A binder for this site has to cover a patch of greasy helical side chains while also accommodating the acids, lysines and loop around its edge. The target is a phage protein from Absicoccus, possibly just one domain of it, and the binder is a helical miniprotein of 64 residues. All structures and binding outcomes here are computed, and none has been tested by experiment.

Target sequence: MNTMQLEINGKEYTFKASIAFMRDLNKKVKEKANDRDVDVGMIYSLAGVIDRDIEALIDVLYAMNINFTPRIKKETLESYIEDCEDIDGLFDEVTDFLSKANVSKAKMKQLMDAIKKNQKGTK

Starting binder: MILTFEEFAKANGSGFSERAIVALYKVYAYFAKKNGEITDEEFEEFIEEMKEQADRVIEALKKQ

Co-folded model of the target and the binder:
């Protein structure tokens, strides 16, 4: 299983881009395309961390820890990120981890297939 | 070897919000970079161009 670990305030926390993580993000954000719900929460989170959005980073890490012990408090993540000396390195690590995750690849493929179906000039 | 944002948005903009289209393009271009289809520098250029034209392109899509 692919997991990521961070040491925060002397404790090691475990993170995973799990199916539960994907469901949690997709419950919070829905997009409609021609009367159909499209689950975009995962894509919004990934785009946010790519864009170096601090709020996206917090939300992603918090959601990735959802089924692991120790469970991190959001305030602890916020403080860690505020004091982080290599914030660009943290973004790179999280972004790379997410881009390799099966749930991210599967979701992106699903959306790209839907996009091709909507291309104009095709039958 | 990837679509520009304008091409991407024109092909796929129907029914999606501005936020959704922009987010989809960022991820699309990022995966192309990770797959070796574009370099890190090309990725940055594509994203910068997207930011410069996004308002215009999305406005034009709304006026269809």
């Amino acid at each position: 299983m692919n997991t990521m670990q961070l040491e925060i305030n002397g404790k090691e926390y475990t993170f995973k881009a799990s199916i539960a993580f994907m469901r949690d993000l997709n419950k919070k954000v829905k997009e409609k395309a021609n009367d159909r719900d499209v689950d975009v929460g995962m894509i919004y989170s990934l785009a946010g961390v790519i864009d170096r959005d601090i709020e996206a980073l917090i939300d992603v890490l918090y959601a990735m820890n959802i089924n692991f012990t120790p469970r991190i408090k959001k305030e602890t993540l916020e403080s860690y990120i505020e004091d982080c000396e290599d914030i660009d390195g943290l973004f790179d690590e999280v972004t790379d981890f997410l881009s390799k995750a099966n749930v991210s690849k599967a979701k992106m493929k699903q959306l790209m297939d839907a996009i091709k179906k909507n291309q104009k000039g095709t039958k | 070897m990837i679509l520009t944002f304008e091409e991407f948005a024109k092909a796929n903009g129907s029914g999606f919000s501005e936020r959704a289209i922009v987010a989809l393009y960022k991820v699309y271009a990022y995966f192309a970079k990770k797959n070796g289809e574009i370099t890190d520098e090309e990725f940055e250029e594509f994203i910068e161009e997207m930011k410069e034209q996004a308002d215009r392109v999305i406005e034009a899509l709304k006026k269809q």

Initially, the binder's second helix lays Leu24, Val27, Tyr28, Tyr30 and Phe31 across the target's helices, with Phe8 joining from the first helix. The preceding binder loop meets the target's Glu31 and Ala33. Mutations are always in the binder, and each trial is compared with the working design, the best so far.

When Phe16→Tyr is introduced in trial 1, predicted binding is essentially unchanged. The loop's aromatic ring keeps the target's Ala33 but leaves Glu31, as does the backbone hydrogen bond from binder Ser17. Binder Tyr30 gains a hydrogen bond to the target's Thr95, perhaps in compensation. The starting sequence remains the working design.

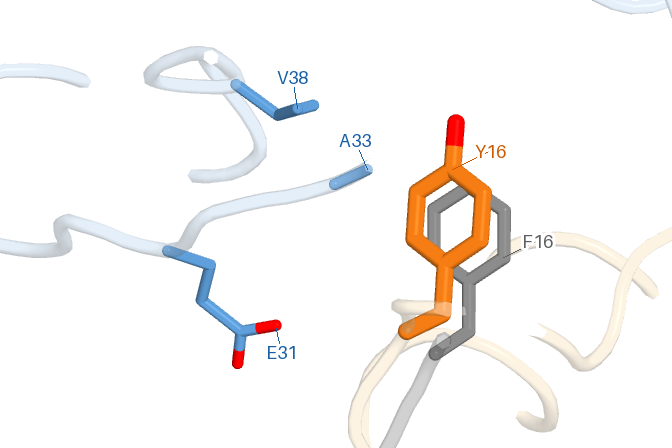
Phe16→Tyr beside target Glu31, Ala33 and Val38, with the old side chain gray, the new one orange and the target's residues blue. The close-ups each come from a single predicted structure, whose polar contacts are dashed; the discussion ignores those that don't recur across predictions.

With Gly15→Asp in trial 2, the binder is expected to bind much as before. The loop glycine only grazes the target's Lys32 and Ala33, whereas aspartate forms a salt bridge with its Arg36. Such peripheral ion pairs may earn little against the cost of shedding water, and the mutation is not kept.

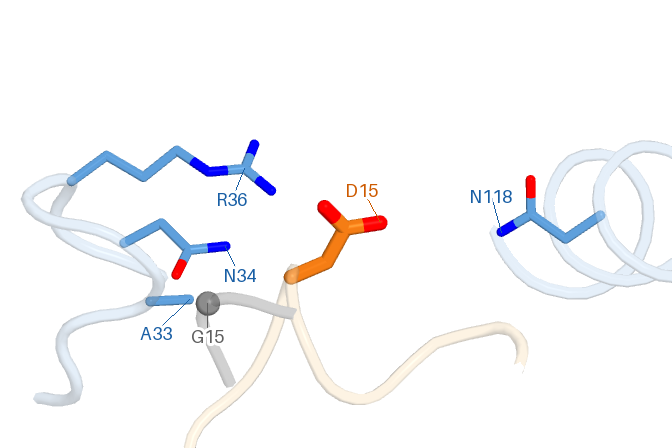
Gly15→Asp near target Ala33, Asn34, Arg36 and Asn118, with the old binder superposed on the new pose.

From what the model says, Ser17→His/Ala23→Thr in trial 3 sharply diminishes binding, leaving no reliable docking. The loop serine had hydrogen-bonded to the target's Glu31, and the helical alanine had rested against its Tyr44. A bulky imidazole or a polar, branched threonine could disturb this close fit, but the blame cannot be assigned. Both are dropped.

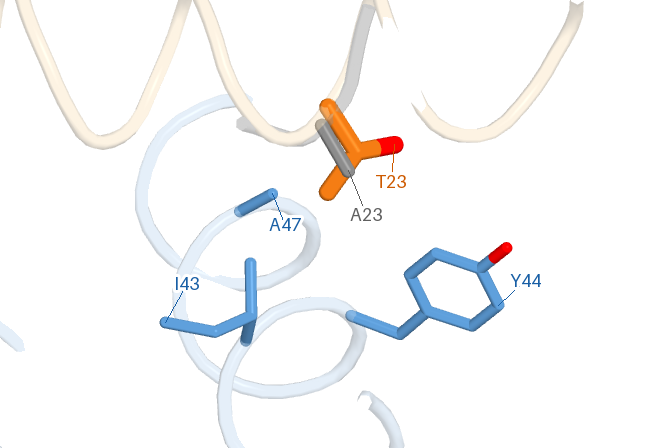
Ala23→Thr, superposed on the earlier pose, beside target Ile43, Tyr44 and Ala47.

The binder bearing Lys34→Asn/Lys51→Arg, in trial 4, is predicted to engage about as tightly as the working design. On the second helix, asparagine trades a salt bridge to the target's Asp96 for a hydrogen bond to its Ser99. On the third, arginine preserves the bridge to target Asp51. Position 34 thus seems able to manage without a charge, though neither mutation is adopted.

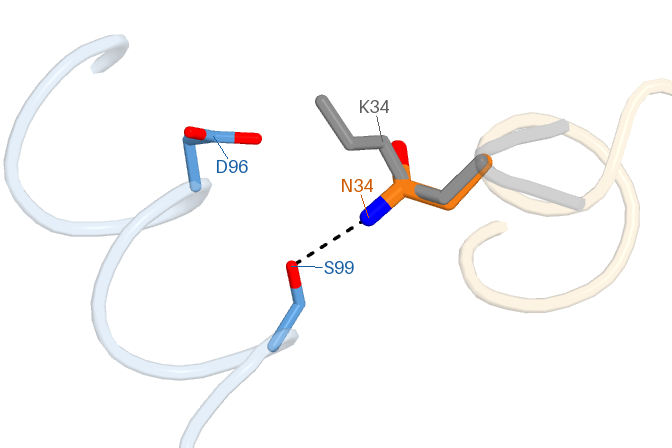
Lys34→Asn beside target Asp96 and Ser99.

Introducing Phe16→Arg in trial 5 leaves the computed affinity about where it was. Arginine finds no lasting partner in place of the target's Glu31 and Ala33, and binder Ser17 loses its hydrogen bonds to that glutamate. Binder Asn12 and Tyr28 pick up target Asn118 and Ile115, respectively. The loop's original contacts appear replaceable, and the working design stands.

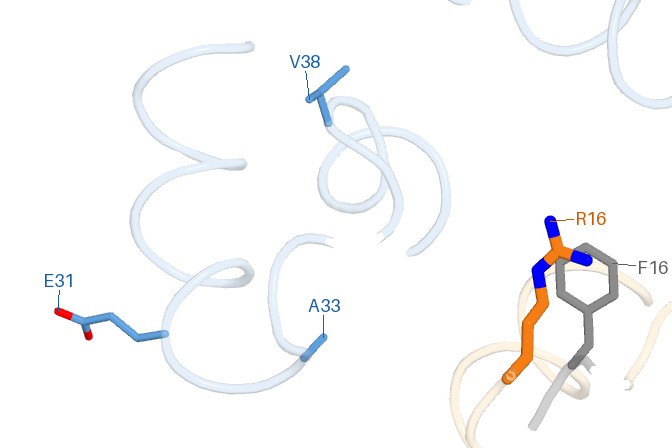
Phe16→Arg near target Glu31, Ala33 and Val38.

The Phe8→Gln/Phe31→Glu variant of trial 6 is predicted to bind far more weakly, with no trustworthy pose, and is discarded. Binder Phe8 had covered the target's Met112 and Ile115, and binder Phe31 its Leu46, Lys105 and Met108. Polar replacements would give up hydrophobic burial and be costly to dehydrate, which plausibly explains the loss without telling us which ring matters more.

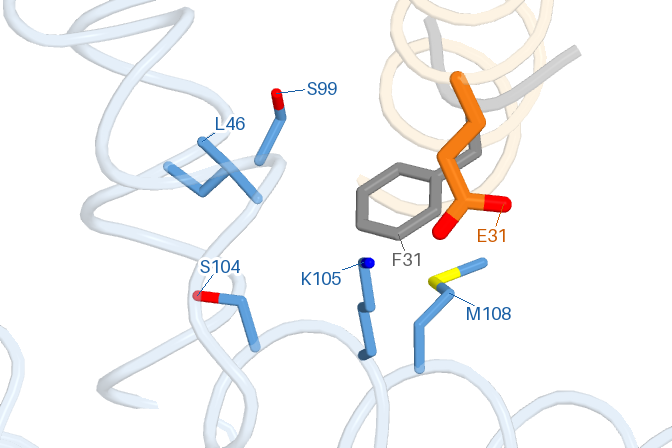
Phe31→Glu, superposed on the earlier pose, among target Leu46, Ser99, Ser104, Lys105 and Met108.

When Asn12→Leu/Tyr30→Lys is introduced in trial 7, modelled binding is severely weakened and the placement becomes uncertain. The loop asparagine had touched the target's Ile115, while the tyrosine had lain across its Ile50, Thr95 and Ser99. A flexible, charged lysine is probably a poor substitute for that flat ring, although leucine could also upset the loop. Neither is retained.

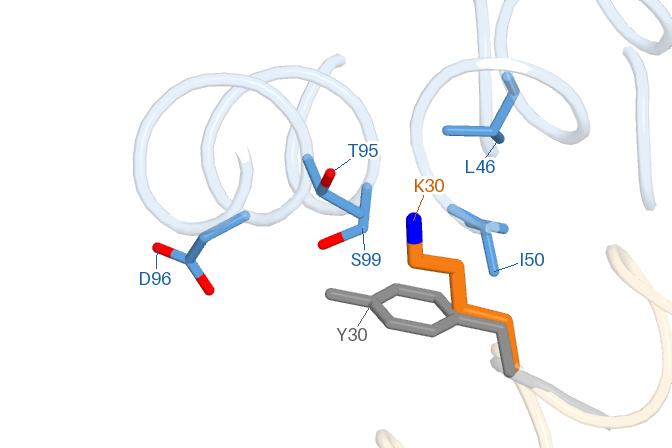
Tyr30→Lys, superposed on the earlier pose, near target Leu46, Ile50, Thr95, Asp96 and Ser99.

With Ala11→Ser/Leu24→Trp in trial 8, the binder should, by prediction, hold on about as before. Position 11, on the first helix, goes from brushing the target's Asn118 and Gln119 to a backbone hydrogen bond with Asn118. Tryptophan meets the same target residues as leucine, Ile43 and Leu111, so its extra bulk reaches no new partner. The pair is set aside.

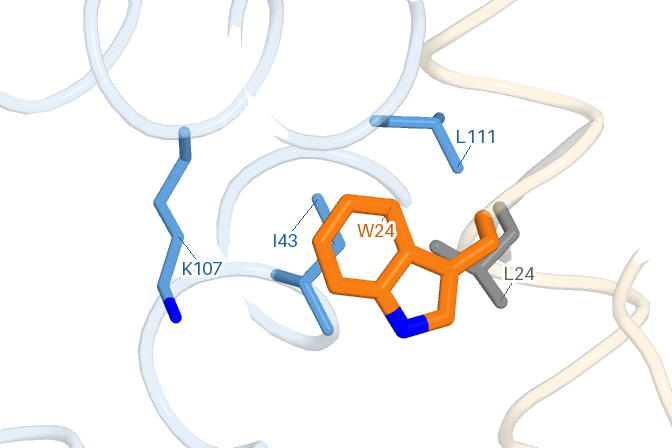
Leu24→Trp beside target Ile43, Lys107 and Leu111.

According to the model, Ala20→Trp in trial 9 likely has little effect on binding. Alanine, early in the second helix, touches the target's Glu31 and Tyr44 and makes a backbone hydrogen bond to the latter. The indole spreads over target Val40, Ile43 and Tyr44, but that bond and the glutamate contact disappear. The exchange looks roughly even, so alanine stays.

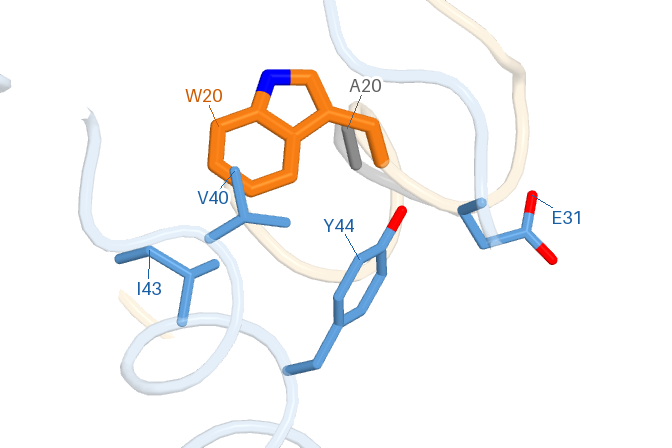
Ala20→Trp among target Glu31, Val40, Ile43 and Tyr44.

The binder bearing Phe8→Tyr/Lys26→Phe, in trial 10, is predicted to engage far less tightly than the working design, and no convincing complex emerges. The lysine had lain along the target's Ala47 and paired with its Asp51, an ionic interaction phenylalanine cannot supply. Tyrosine, meanwhile, would bring a hydroxyl toward target Met112 and Ile115. Either could be responsible, and both are rejected.

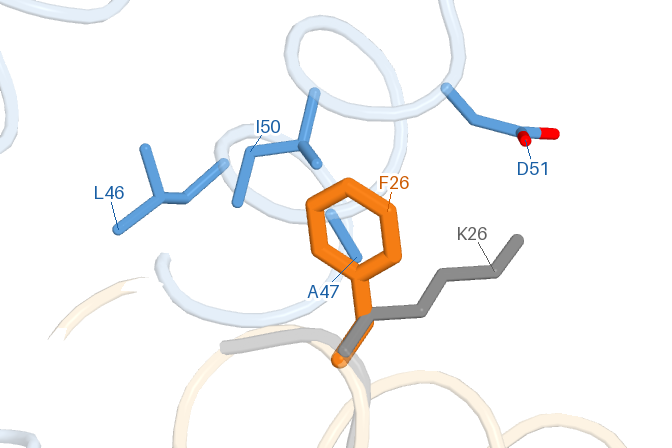
Lys26→Phe, superposed on the earlier pose, beside target Leu46, Ala47, Ile50 and Asp51.

Introducing Phe16→Ile/Ala23→Val in trial 11 makes little difference to the predicted affinity. Isoleucine keeps the target's Ala33 but not its Glu31, and valine adds target Ile43 to the existing Tyr44 contact. Nearby, binder Ala20 and Lys26 lose some packing. A branched side chain can evidently fit at position 23 in this setting, but the working design is unchanged.

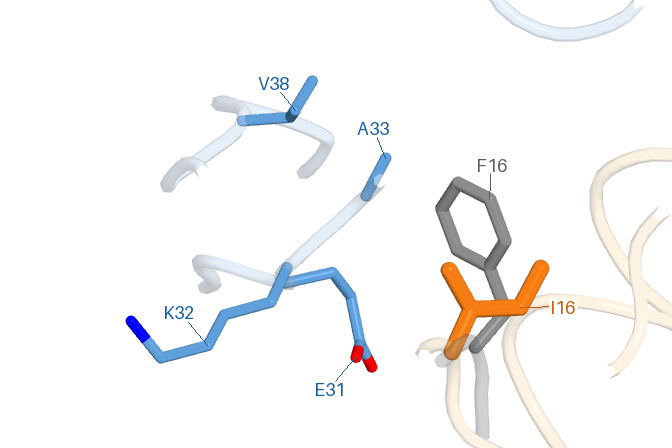
Phe16→Ile near target Glu31, Lys32, Ala33 and Val38.

All told, the Phe16→Tyr/Tyr30→Phe variant of trial 12 is predicted to bind more strongly, and becomes the working design. Residue 16 moves from the target's Glu31 and Ala33 to its Val38. Phe30 keeps target Ile50 and Thr95 while releasing Ser99, and binder Phe31 exchanges target Leu46 for Ser104. Since Tyr16 alone was neutral, the gain presumably comes from Phe30 or from the combination. A ring without a hydroxyl may settle more easily against the isoleucine.

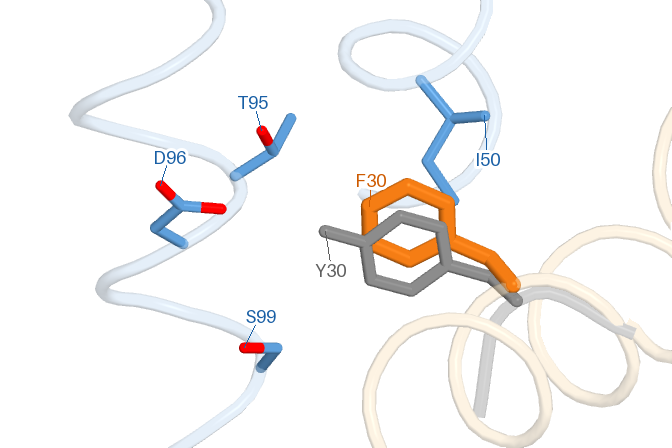
Tyr30→Phe beside target Ile50, Thr95, Asp96 and Ser99.

When Leu24→Ala/Ile58→Phe is introduced in trial 13, predicted binding improves, and both mutations are carried forward. Alanine largely gives up leucine's packing against the target's Ile43 and Leu111, while residue 58, on the third helix, has no persistent target contact in either form. Binder Tyr28 gains target Met108, and Phe8 loses target Leu111. These contacts do not explain the improvement; repacking within the binder is one possibility.

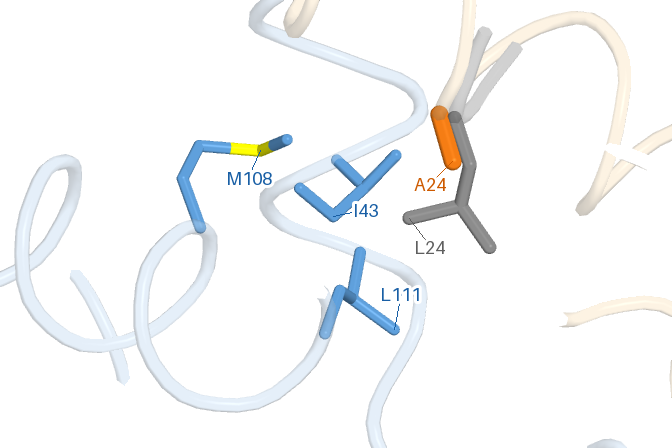
Leu24→Ala beside target Ile43, Met108 and Leu111.

With Ala11→Gly in trial 14, the binder is expected to bind more avidly, and glycine joins the working design. By this stage the alanine sits against the target's Ile115 and makes a backbone hydrogen bond to its Asn118. Glycine merely skims target Ala114 and Ile115. This mutation acts alone, yet the contacts offer no reason for the gain. Greater backbone freedom at the end of the first helix might let the adjoining loop settle better.

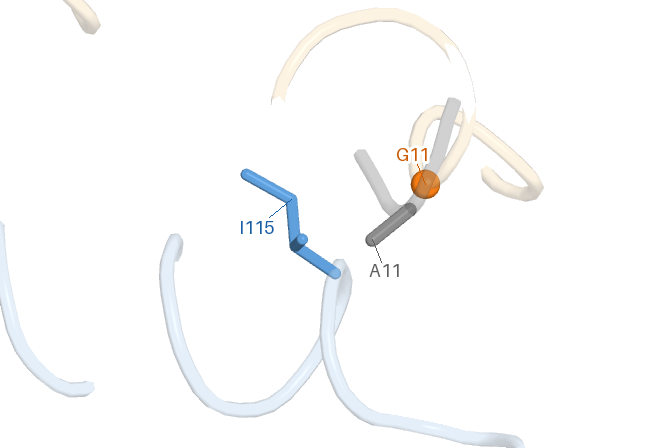
Ala11→Gly beside target Ile115.

From what the model says, Ala23→Val/Lys34→Asp in trial 15 greatly diminishes binding. The binder shifts, taking residue 23 from the target's Tyr44 to its Ala47 and Ile115, and hydrogen bonds from binder Ser17 and Ala20 to Tyr44 are lost. Aspartate abandons the lysine's contacts with target Asp96 and Ser99. Valine at 23 and asparagine at 34 were each tolerated in earlier pairs, so repulsion from Asp96 is a reasonable but unproven suspect. The pair is dropped.

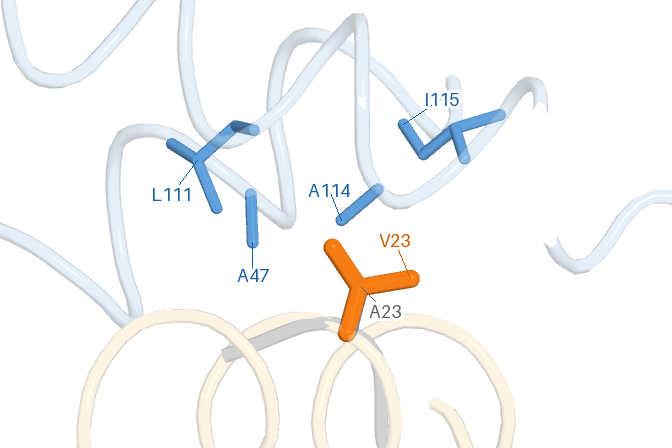
Ala23→Val near target Ala47, Leu111, Ala114 and Ile115, with the old binder superposed on the new pose.

The binder bearing Gly11→Arg/Arg19→Lys, in trial 16, is computed to engage less tightly than the working design and is not kept. Arginine reaches the target's Ile115 and Gln119, which adds packing where glycine had almost none, and lysine preserves the contact with target Tyr44. However, binder Phe8 loses target Met112, Tyr16 loses Leu111, and Ser14 loses its backbone bond to target Asn34. Bulk at position 11 may displace these neighbours, though the lysine cannot be excluded.

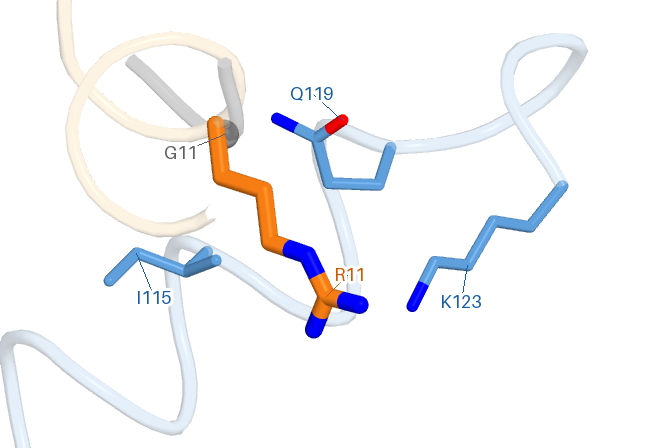
Gly11→Arg near target Ile115, Gln119 and Lys123.

Introducing Arg19→Met/Val27→Trp in trial 17 greatly decreases the predicted affinity, so neither mutation is adopted. Methionine still rests on the target's Tyr44. Tryptophan retains target Leu46 and Met108, but swaps Ala47 for Met42 and Ile43, while binder Tyr16 loses target Ala33. The indole may be too large for the middle of the interface, although removing the charge at position 19 could contribute.

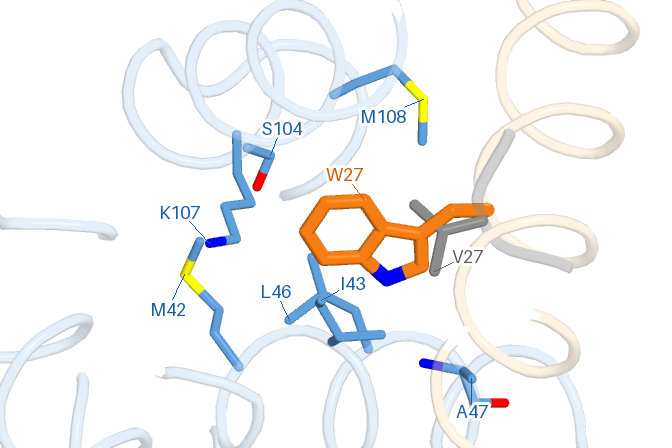
Val27→Trp among target Met42, Ile43, Leu46, Ala47, Ser104, Lys107 and Met108.

The best design overall is that of trial 14, carrying Ala11→Gly/Phe16→Tyr/Leu24→Ala/Tyr30→Phe/Ile58→Phe. It is predicted to bind far better than the start, with a confidently modelled interface.

Final binder: MILTFEEFAKGNGSGYSERAIVAAYKVYAFFAKKNGEITDEEFEEFIEEMKEQADRVFEALKKQ

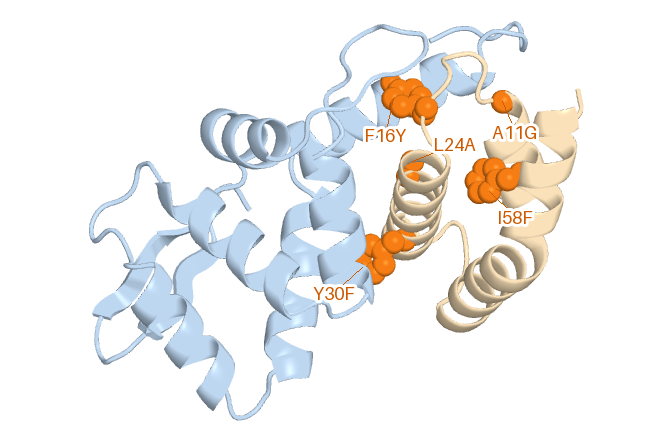
The whole final complex, with the target pale blue, the binder pale orange and the side chains that differ from the start as orange spheres.

For this target, the predictions favor a hydrophobic centre of well-matched size. Binder Val27 fits against the target's Leu46, Ala47 and Met108, with aromatic rings around it: Phe8 on Met112 and Ile115, Tyr28 on Met112, Phe30 on Ile50 and Thr95, and Phe31 on Ser99, Ser104 and Met108. At the rim, binder Lys26 and Lys34 complement target Asp51 and Asp96, though asparagine can serve at 34.

The favored design also has binder Arg19, Ala20 and Ala23 against the target's Tyr44, and Ser17 hydrogen-bonding to that tyrosine and to Glu31. Its loop backbone bonds to target Asn34 through Gly13 and Ser14, while Tyr16, at an initially tolerant position, covers target Ala33, Val38, Val40 and Leu111. Glycine is preferred at binder position 11, and alanine suffices at 24.

The predictions argue against polar replacements for the binder's rings at 8, 30 and 31, great bulk at 11 or 27, losing the lysine at 26, and an acid facing target Asp96. Each of those warnings rests on paired mutations, so the individual attributions remain inferences. Adding contacts is not enough in itself, and the clearest single gain in predicted binding comes from removing a methyl group.